# Mutating a nanobody against a TetR-family regulator

The target was a TetR-family transcriptional regulator from Bacteroidota: MARAKSFEQSEILVKAMELFWRKGYHATSVQDLVGHLGINRASLYHAFNGKEDLFFQAFDNYRKINKSVIMEALYSQPNTKDGIRNLFEAALKERQDRKGCFSVNLTAALMPGDERLQEALRDNQKAFEKIFFDYLKSGEVMGEFPRGKDLRAIASLLYTLYNGVQVISKIETAPSRQLAAVEQVLEFLEVE

The starting binder was this nanobody: EVQLLESGGGEVQPGGSLRLSCAASGFTSGILRESWYRQAPGKQREWVSVILDSGRTYYAESVKGRFTISRDNAKNTLYLQMSSLRAEDTAVYYCAKLVFPGGEWYAYWGQGTLVTVKP

Here is the predicted structure of the unmutated complex.
Amino acid sequence: MARAKSFEQSEILVKAMELFWRKGYHATSVQDLVGHLGINRASLYHAFNGKEDLFFQAFDNYRKINKSVIMEALYSQPNTKDGIRNLFEAALKERQDRKGCFSVNLTAALMPGDERLQEALRDNQKAFEKIFFDYLKSGEVMGEFPRGKDLRAIASLLYTLYNGVQVISKIETAPSRQLAAVEQVLEFLEVE
Amino acid sequence: EVQLLESGGGEVQPGGSLRLSCAASGFTSGILRESWYRQAPGKQREWVSVILDSGRTYYAESVKGRFTISRDNAKNTLYLQMSSLRAEDTAVYYCAKLVFPGGEWYAYWGQGTLVTVKP
Repeated sequence: MARAKSFEQSEILVKAMELFWRKGYHATSVQDLVGHLGINRASLYHAFNGKEDLFFQAFDNYRKINKSVIMEALYSQPNTKDGIRNLFEAALKERQDRKGCFSVNLTAALMPGDERLQEALRDNQKAFEKIFFDYLKSGEVMGEFPRGKDLRAIASLLYTLYNGVQVISKIETAPSRQLAAVEQVLEFLEVE
Repeated sequence: EVQLLESGGGEVQPGGSLRLSCAASGFTSGILRESWYRQAPGKQREWVSVILDSGRTYYAESVKGRFTISRDNAKNTLYLQMSSLRAEDTAVYYCAKLVFPGGEWYAYWGQGTLVTVKP
């Protein structure tokens, strides 16, 4: 009988992602992972090279899934303003476990000395801001709103607001004020 | 000079199907994003579908499950397969190509092809 249990690495990555999402990087022990994943310590190190490398593989998996969700929210709408509104509405939608956004939670909990994590989060921020910029730029070029805005700055504003909304959604019971804030950014796009 | 020419529009009964084509000619460079838009009488132009440079496709909610965007790179042609057509799909359909050569975005538009779904 094989000593290491046969497993699908993609399934293990999803389980690890879920645990790191709830507990955070530092609060998740190797013992927590062993228990949650249903594999022993030797298998964890053999398959994933330990907690740190498992975490970054899980984070990369999260980024792929999250990008797909964001792109679907934006591009499922007939215009740029509706797409941005839809993304923020989804972020403010009632969440049963109130676990927030994985990358936002990790950013808020970042500790001194977490240089690899800081770099991964910065890379994720730039990728997310690029998604916003490209989406805004395509709307501008297609004539959906006046030219001349600093779309890089607005993309950064939307990312900052998205982080704020994801944090607030953990405690928010009436999202209308946060949606009103999003509407102010969208109305700014219309100003000549 | 880059030009986009749509074809395949026409009249169809509700529930029918049409395939739109958008042939591109001329040289383009940079990042390519290819889209279908439509404009119904009295309405603003709206986005319908996109195929990104990654090959990923996305659809407006109103057409999801009924329309399929695809590209034949060898022919430099973009397609929109439309099925289960409804009266509200009546519009002029436009293809658009976004390029990013050297740090500037450009949009190229076709002239449009009319799709009419009879009531």

The site spanned two helical stretches of the target. One carried Met71, Glu72, Tyr75 and Ser76 and led into a loop at Gln77 and Pro78; the other presented Asp134, Lys137, Ser138, Val141 and Met142. Numbering is sequential along each chain, with no antibody scheme applied.

All structures and outcomes here were computed, and none was confirmed by experiment. Each mutant was made from, and compared with, the best design so far, called the incumbent.

## Glu34Met

Glu34Met was a predicted loss for binding. This CDR1 glutamate had no steady contact with the target, yet the mutant could not be placed reliably. The contacts did not explain the loss.

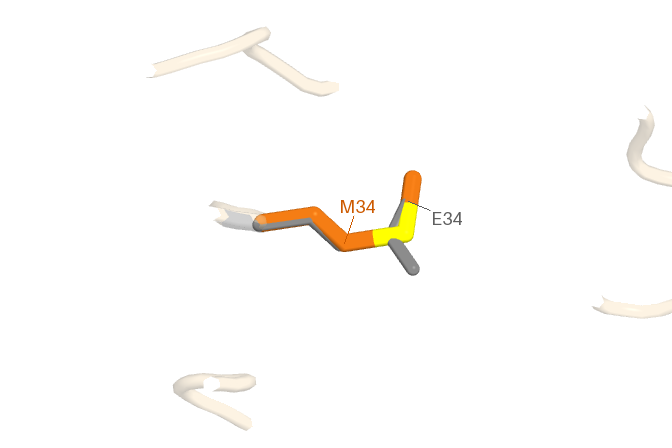
Glu34Met, with the old side chain gray and the new one orange; target residues, blue in the close-ups, are too distant to appear here. In every panel, a dashed line is a polar contact in that particular model; only those that persist from model to model count as bonds in the text.

## Arg33Lys

The Arg33Lys mutant was predicted to bind about as strongly, and the incumbent stayed. In CDR1, arginine had hydrogen-bonded to target Tyr75, whereas lysine only grazed Tyr75 and Ser138. Binder Trp47 lost contacts, but gains elsewhere, including a salt bridge from binder Arg56 to target Glu72, may have compensated.

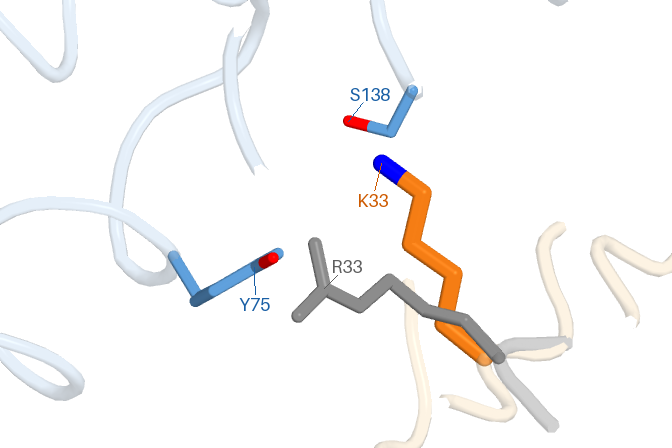
Arg33Lys beside target Tyr75 and Ser138.

## Tyr58Val

Tyr58Val appeared to leave predicted affinity far lower. The CDR2 tyrosine had rested against target Met71, Glu72 and Tyr75, and the mutant had no dependable binding position. A short, branched valine probably could not span the same surface.

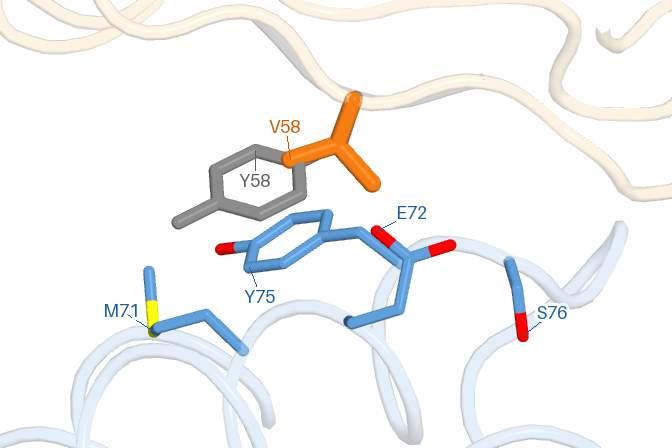
Tyr58Val, overlaid on the earlier pose, with target Met71, Glu72, Tyr75 and Ser76.

## Val50Tyr

Val50Tyr was roughly neutral for modelled binding and was not kept. Either side chain at this CDR2 position met target Tyr75. Any benefit from the larger ring may have been cancelled by the loss of hydrogen bonds from binder Arg33, Trp47 and Glu61 to the target.

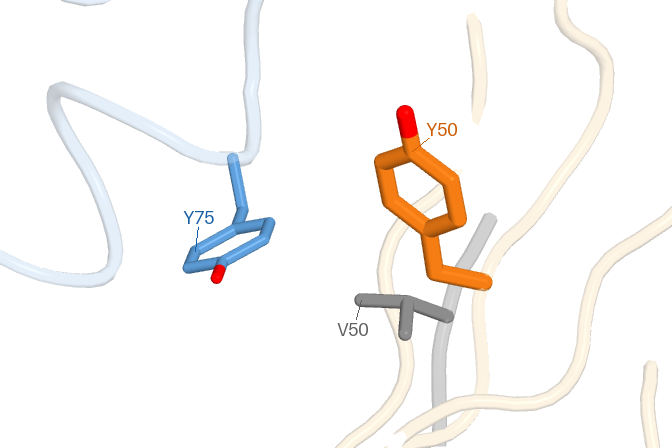
Val50Tyr beside target Tyr75.

## Arg33Asp

The Arg33Asp mutant was expected to bind much less strongly. The hydrogen bond to target Tyr75 gave way to an uncertain placement of the whole binder. Since lysine had been tolerated, aspartate's short reach or its negative charge near target Asp134 may have been responsible.

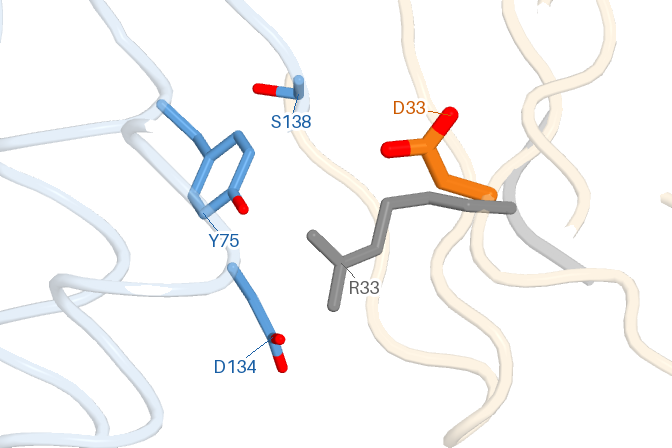
Arg33Asp with target Tyr75, Asp134 and Ser138.

## Tyr58Met

Tyr58Met seemed to lower computed affinity. With the ring removed from target Met71, Glu72 and Tyr75, no convincing arrangement emerged. The penalty was milder than valine's, perhaps because methionine is longer, although it cannot offer a flat, rigid face.

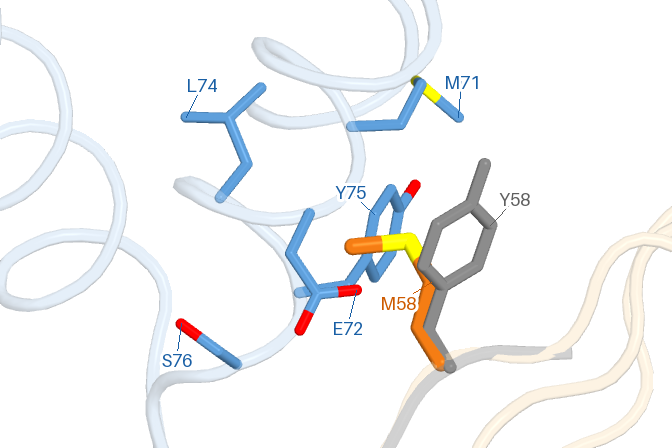
Tyr58Met, overlaid on the earlier pose, with target Met71, Glu72, Tyr75 and their neighbours.

## Leu98Tyr

Leu98Tyr was a large predicted loss for binding. The CDR3 leucine had nestled among target Ser138, Val141 and Met142, while the mutant's position was left in doubt. A bulky ring probably did not fit so close to the helix.

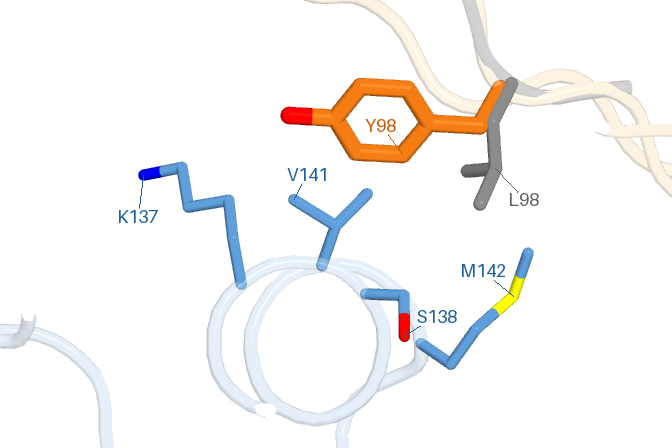
Leu98Tyr, overlaid on the earlier pose, with target Lys137, Ser138, Val141 and Met142.

## Phe100Ile

The Phe100Ile mutant was predicted to bind much more strongly and became the incumbent. Neither side chain at this CDR3 position touched the target consistently, so the contacts offered no explanation. An effect on the loop's shape was possible but unproven.

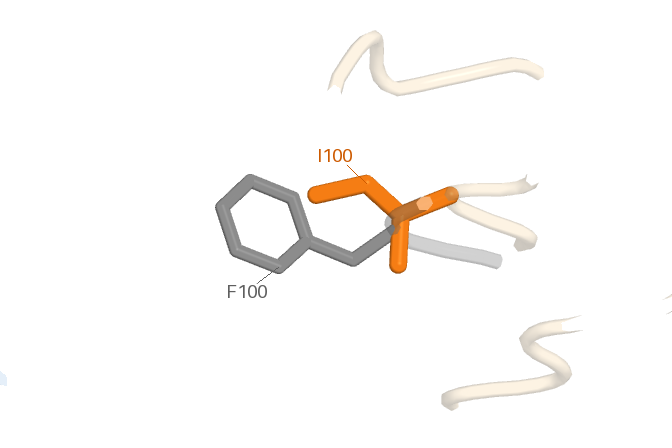
Phe100Ile, with no target residue near enough to draw.

## Tyr58Asp

Tyr58Asp left modelled affinity far lower. The tyrosine had still covered target Met71, Glu72 and Tyr75, and the mutant found no trustworthy fit. Aspartate removed the aromatic surface and may also have been repelled by target Glu72.

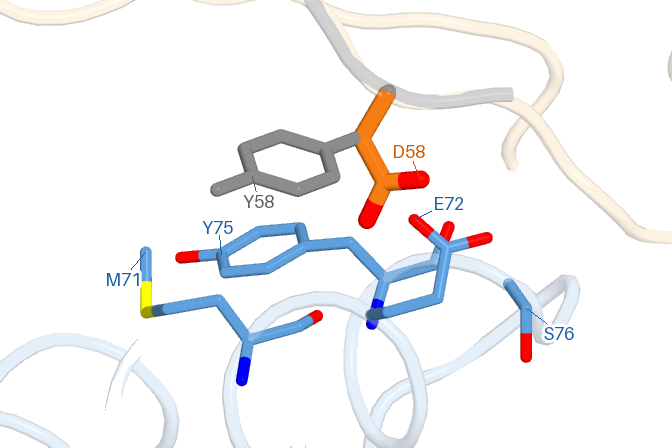
Tyr58Asp, overlaid on the earlier pose, with target Met71, Glu72, Tyr75 and Ser76.

## Tyr58Phe

Tyr58Phe was a large loss for computed binding. The nanobody shifted, and the ring left target Met71, Glu72 and Tyr75 for Pro78. Binder Arg33 traded its hydrogen bond to target Tyr75 for bonds to Tyr135 and the Gln77 backbone. Phenylalanine lacks only tyrosine's hydroxyl, which suggested that this group helped set the pose, though the incumbent's contacts did not show how.

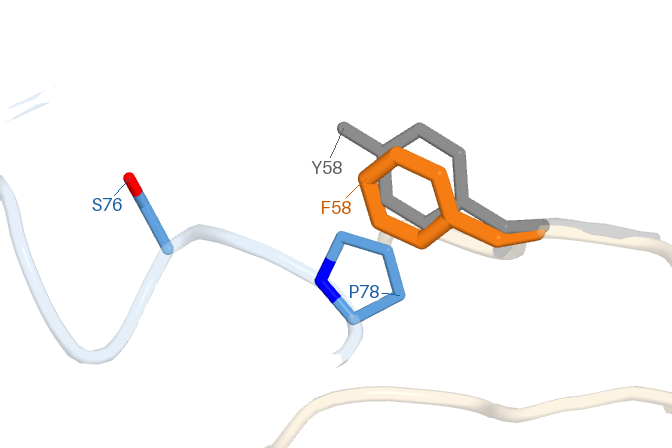
Tyr58Phe with target Ser76 and Pro78, the old binder overlaid on the new pose.

## Tyr106Trp

The Tyr106Trp mutant was expected to bind far less strongly. The CDR3 tyrosine had merely brushed target Val141, and tryptophan made no lasting contact. Binder Tyr58 also lost touch with target Glu72, hinting at an indirect disturbance, but these small changes hardly explained so large a loss.

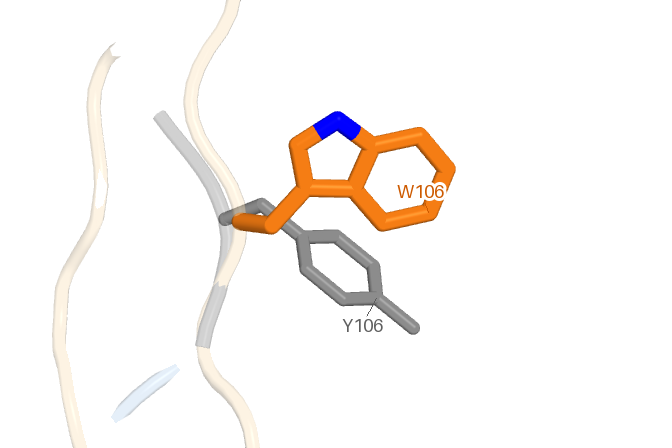
Tyr106Trp, with no target residue within drawing distance.

## Leu98Val

Leu98Val appeared to raise predicted affinity, and it joined Phe100Ile in the incumbent. Valine kept leucine's contacts with target Ser138, Val141 and Met142. Binder Leu52, Trp105 and Ala107 newly reached target Tyr75, Phe133 and Val141, respectively. In exchange, binder Arg33 and Trp47 lost hydrogen bonds, and binder Glu46 left target Pro78. The smaller side chain may have let the surrounding surfaces settle together, consistent with tyrosine's poor showing here.

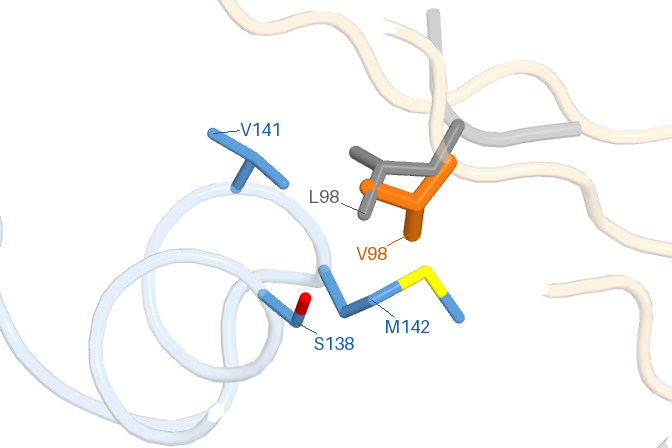
Leu98Val with target Ser138, Val141 and Met142.

## Arg33Tyr

Arg33Tyr was a predicted gain for binding and was carried forward. By then arginine simply leaned on target Tyr75, while tyrosine contacted both Tyr75 and Ser138. The ring probably helped by bridging the two helical stretches. A positive charge was evidently dispensable, and reach looked like the feature that arginine, lysine and tyrosine shared but aspartate lacked.

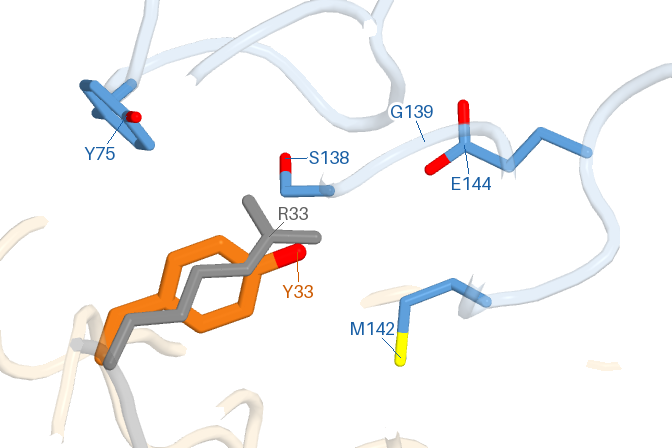
Arg33Tyr with target Tyr75, Ser138, Gly139, Met142 and Glu144.

## Trp105Arg

The Trp105Arg mutant was computed to bind much less strongly. The CDR3 tryptophan had lain across target Asp134, Lys137 and Ser138, and no reliable complex emerged without it. Arginine could in principle pair with Asp134, but it gave up a broad ring and may have been repelled by Lys137. Charged target residues have carbon-rich portions too, which an aromatic face can cover.

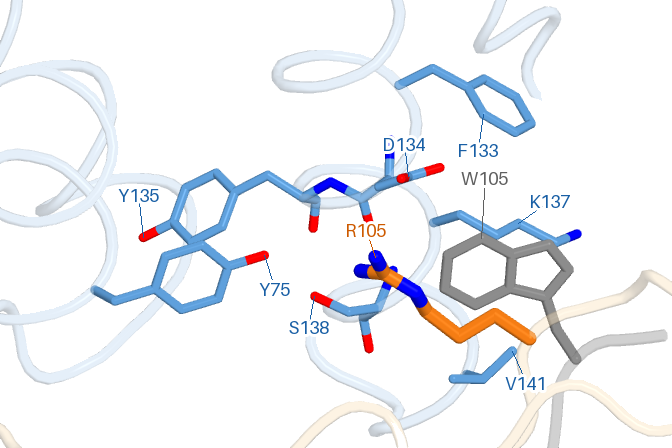
Trp105Arg, overlaid on the earlier pose, with target residues including Asp134, Lys137 and Ser138.

## Val98Leu

Val98Leu left expected affinity far lower, so valine stayed. The restored leucine touched target Ser138 and Val141 but missed Met142, as did binder Ala96 and Ala107. Leucine had reached Met142 in the starting design, so its extra bulk may have become harder to accommodate alongside binder Tyr33.

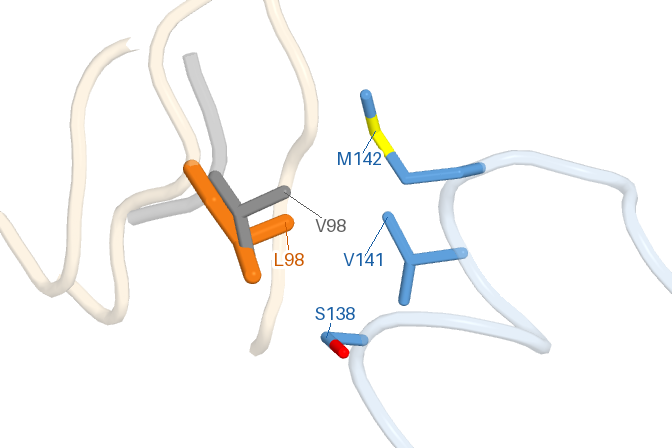
Val98Leu with target Ser138, Val141 and Met142.

## Tyr59Phe

Tyr59Phe was about neutral for predicted binding and was not adopted. Both rings at this CDR2 position only skimmed target Ser76. Unlike its counterpart on binder Tyr58, this hydroxyl seemed to contribute little.

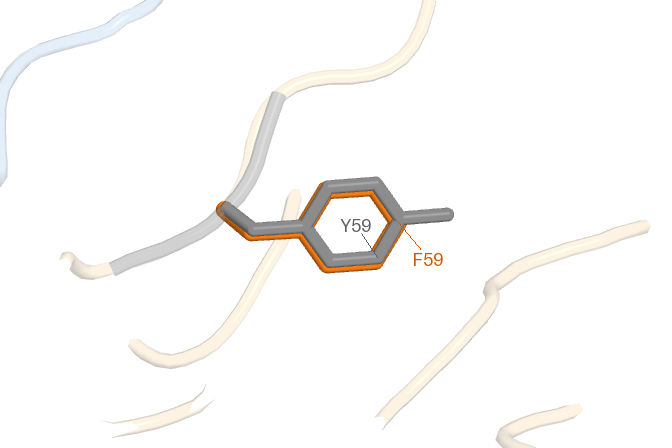
Tyr59Phe, with no target residue close enough to show.

## The design with Arg33Tyr, Leu98Val and Phe100Ile

The best design combined these mutations, had a confidently modelled interface, and was predicted to bind far better than the start.

Its sequence was: EVQLLESGGGEVQPGGSLRLSCAASGFTSGILYESWYRQAPGKQREWVSVILDSGRTYYAESVKGRFTISRDNAKNTLYLQMSSLRAEDTAVYYCAKVVIPGGEWYAYWGQGTLVTVKP

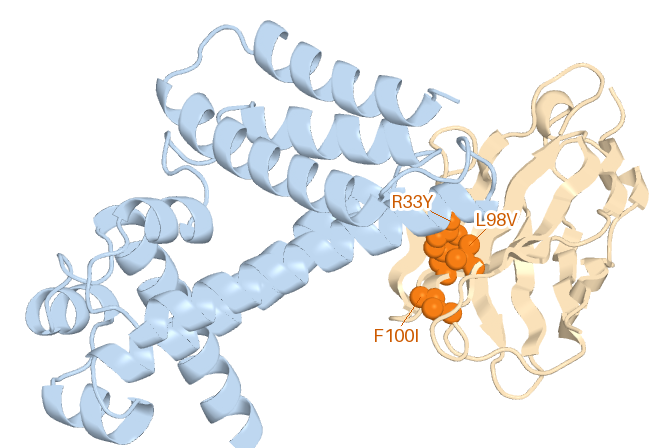
The final complex, with the target pale blue, the binder pale orange, and binder Tyr33, Val98 and Ile100 as orange spheres.

## What this target wants from a binder

The predictions favored aromatic and nonpolar cover around target Tyr75 and Met142. Binder Tyr33, Leu52 and Tyr58 gathered around the first, while Tyr37, Ala96, Val98, Ala107 and Trp109 surrounded the second. Binder Trp47 covered target Ser76 through Pro78, and binder Arg56 hydrogen-bonded to target Ser68, though neither was tested by mutation.

Among the binder side chains tried, the predictions preferred a far-reaching tyrosine at 33, tyrosine with its hydroxyl at 58, compact valine at 98 and broad tryptophan at 105. They also favored Ile100 and Tyr106, for reasons the contacts left open. They counted against aspartate at 33, methionine at 34, extra bulk at 98, arginine at 105, tryptophan at 106 and every replacement tried at 58, even phenylalanine.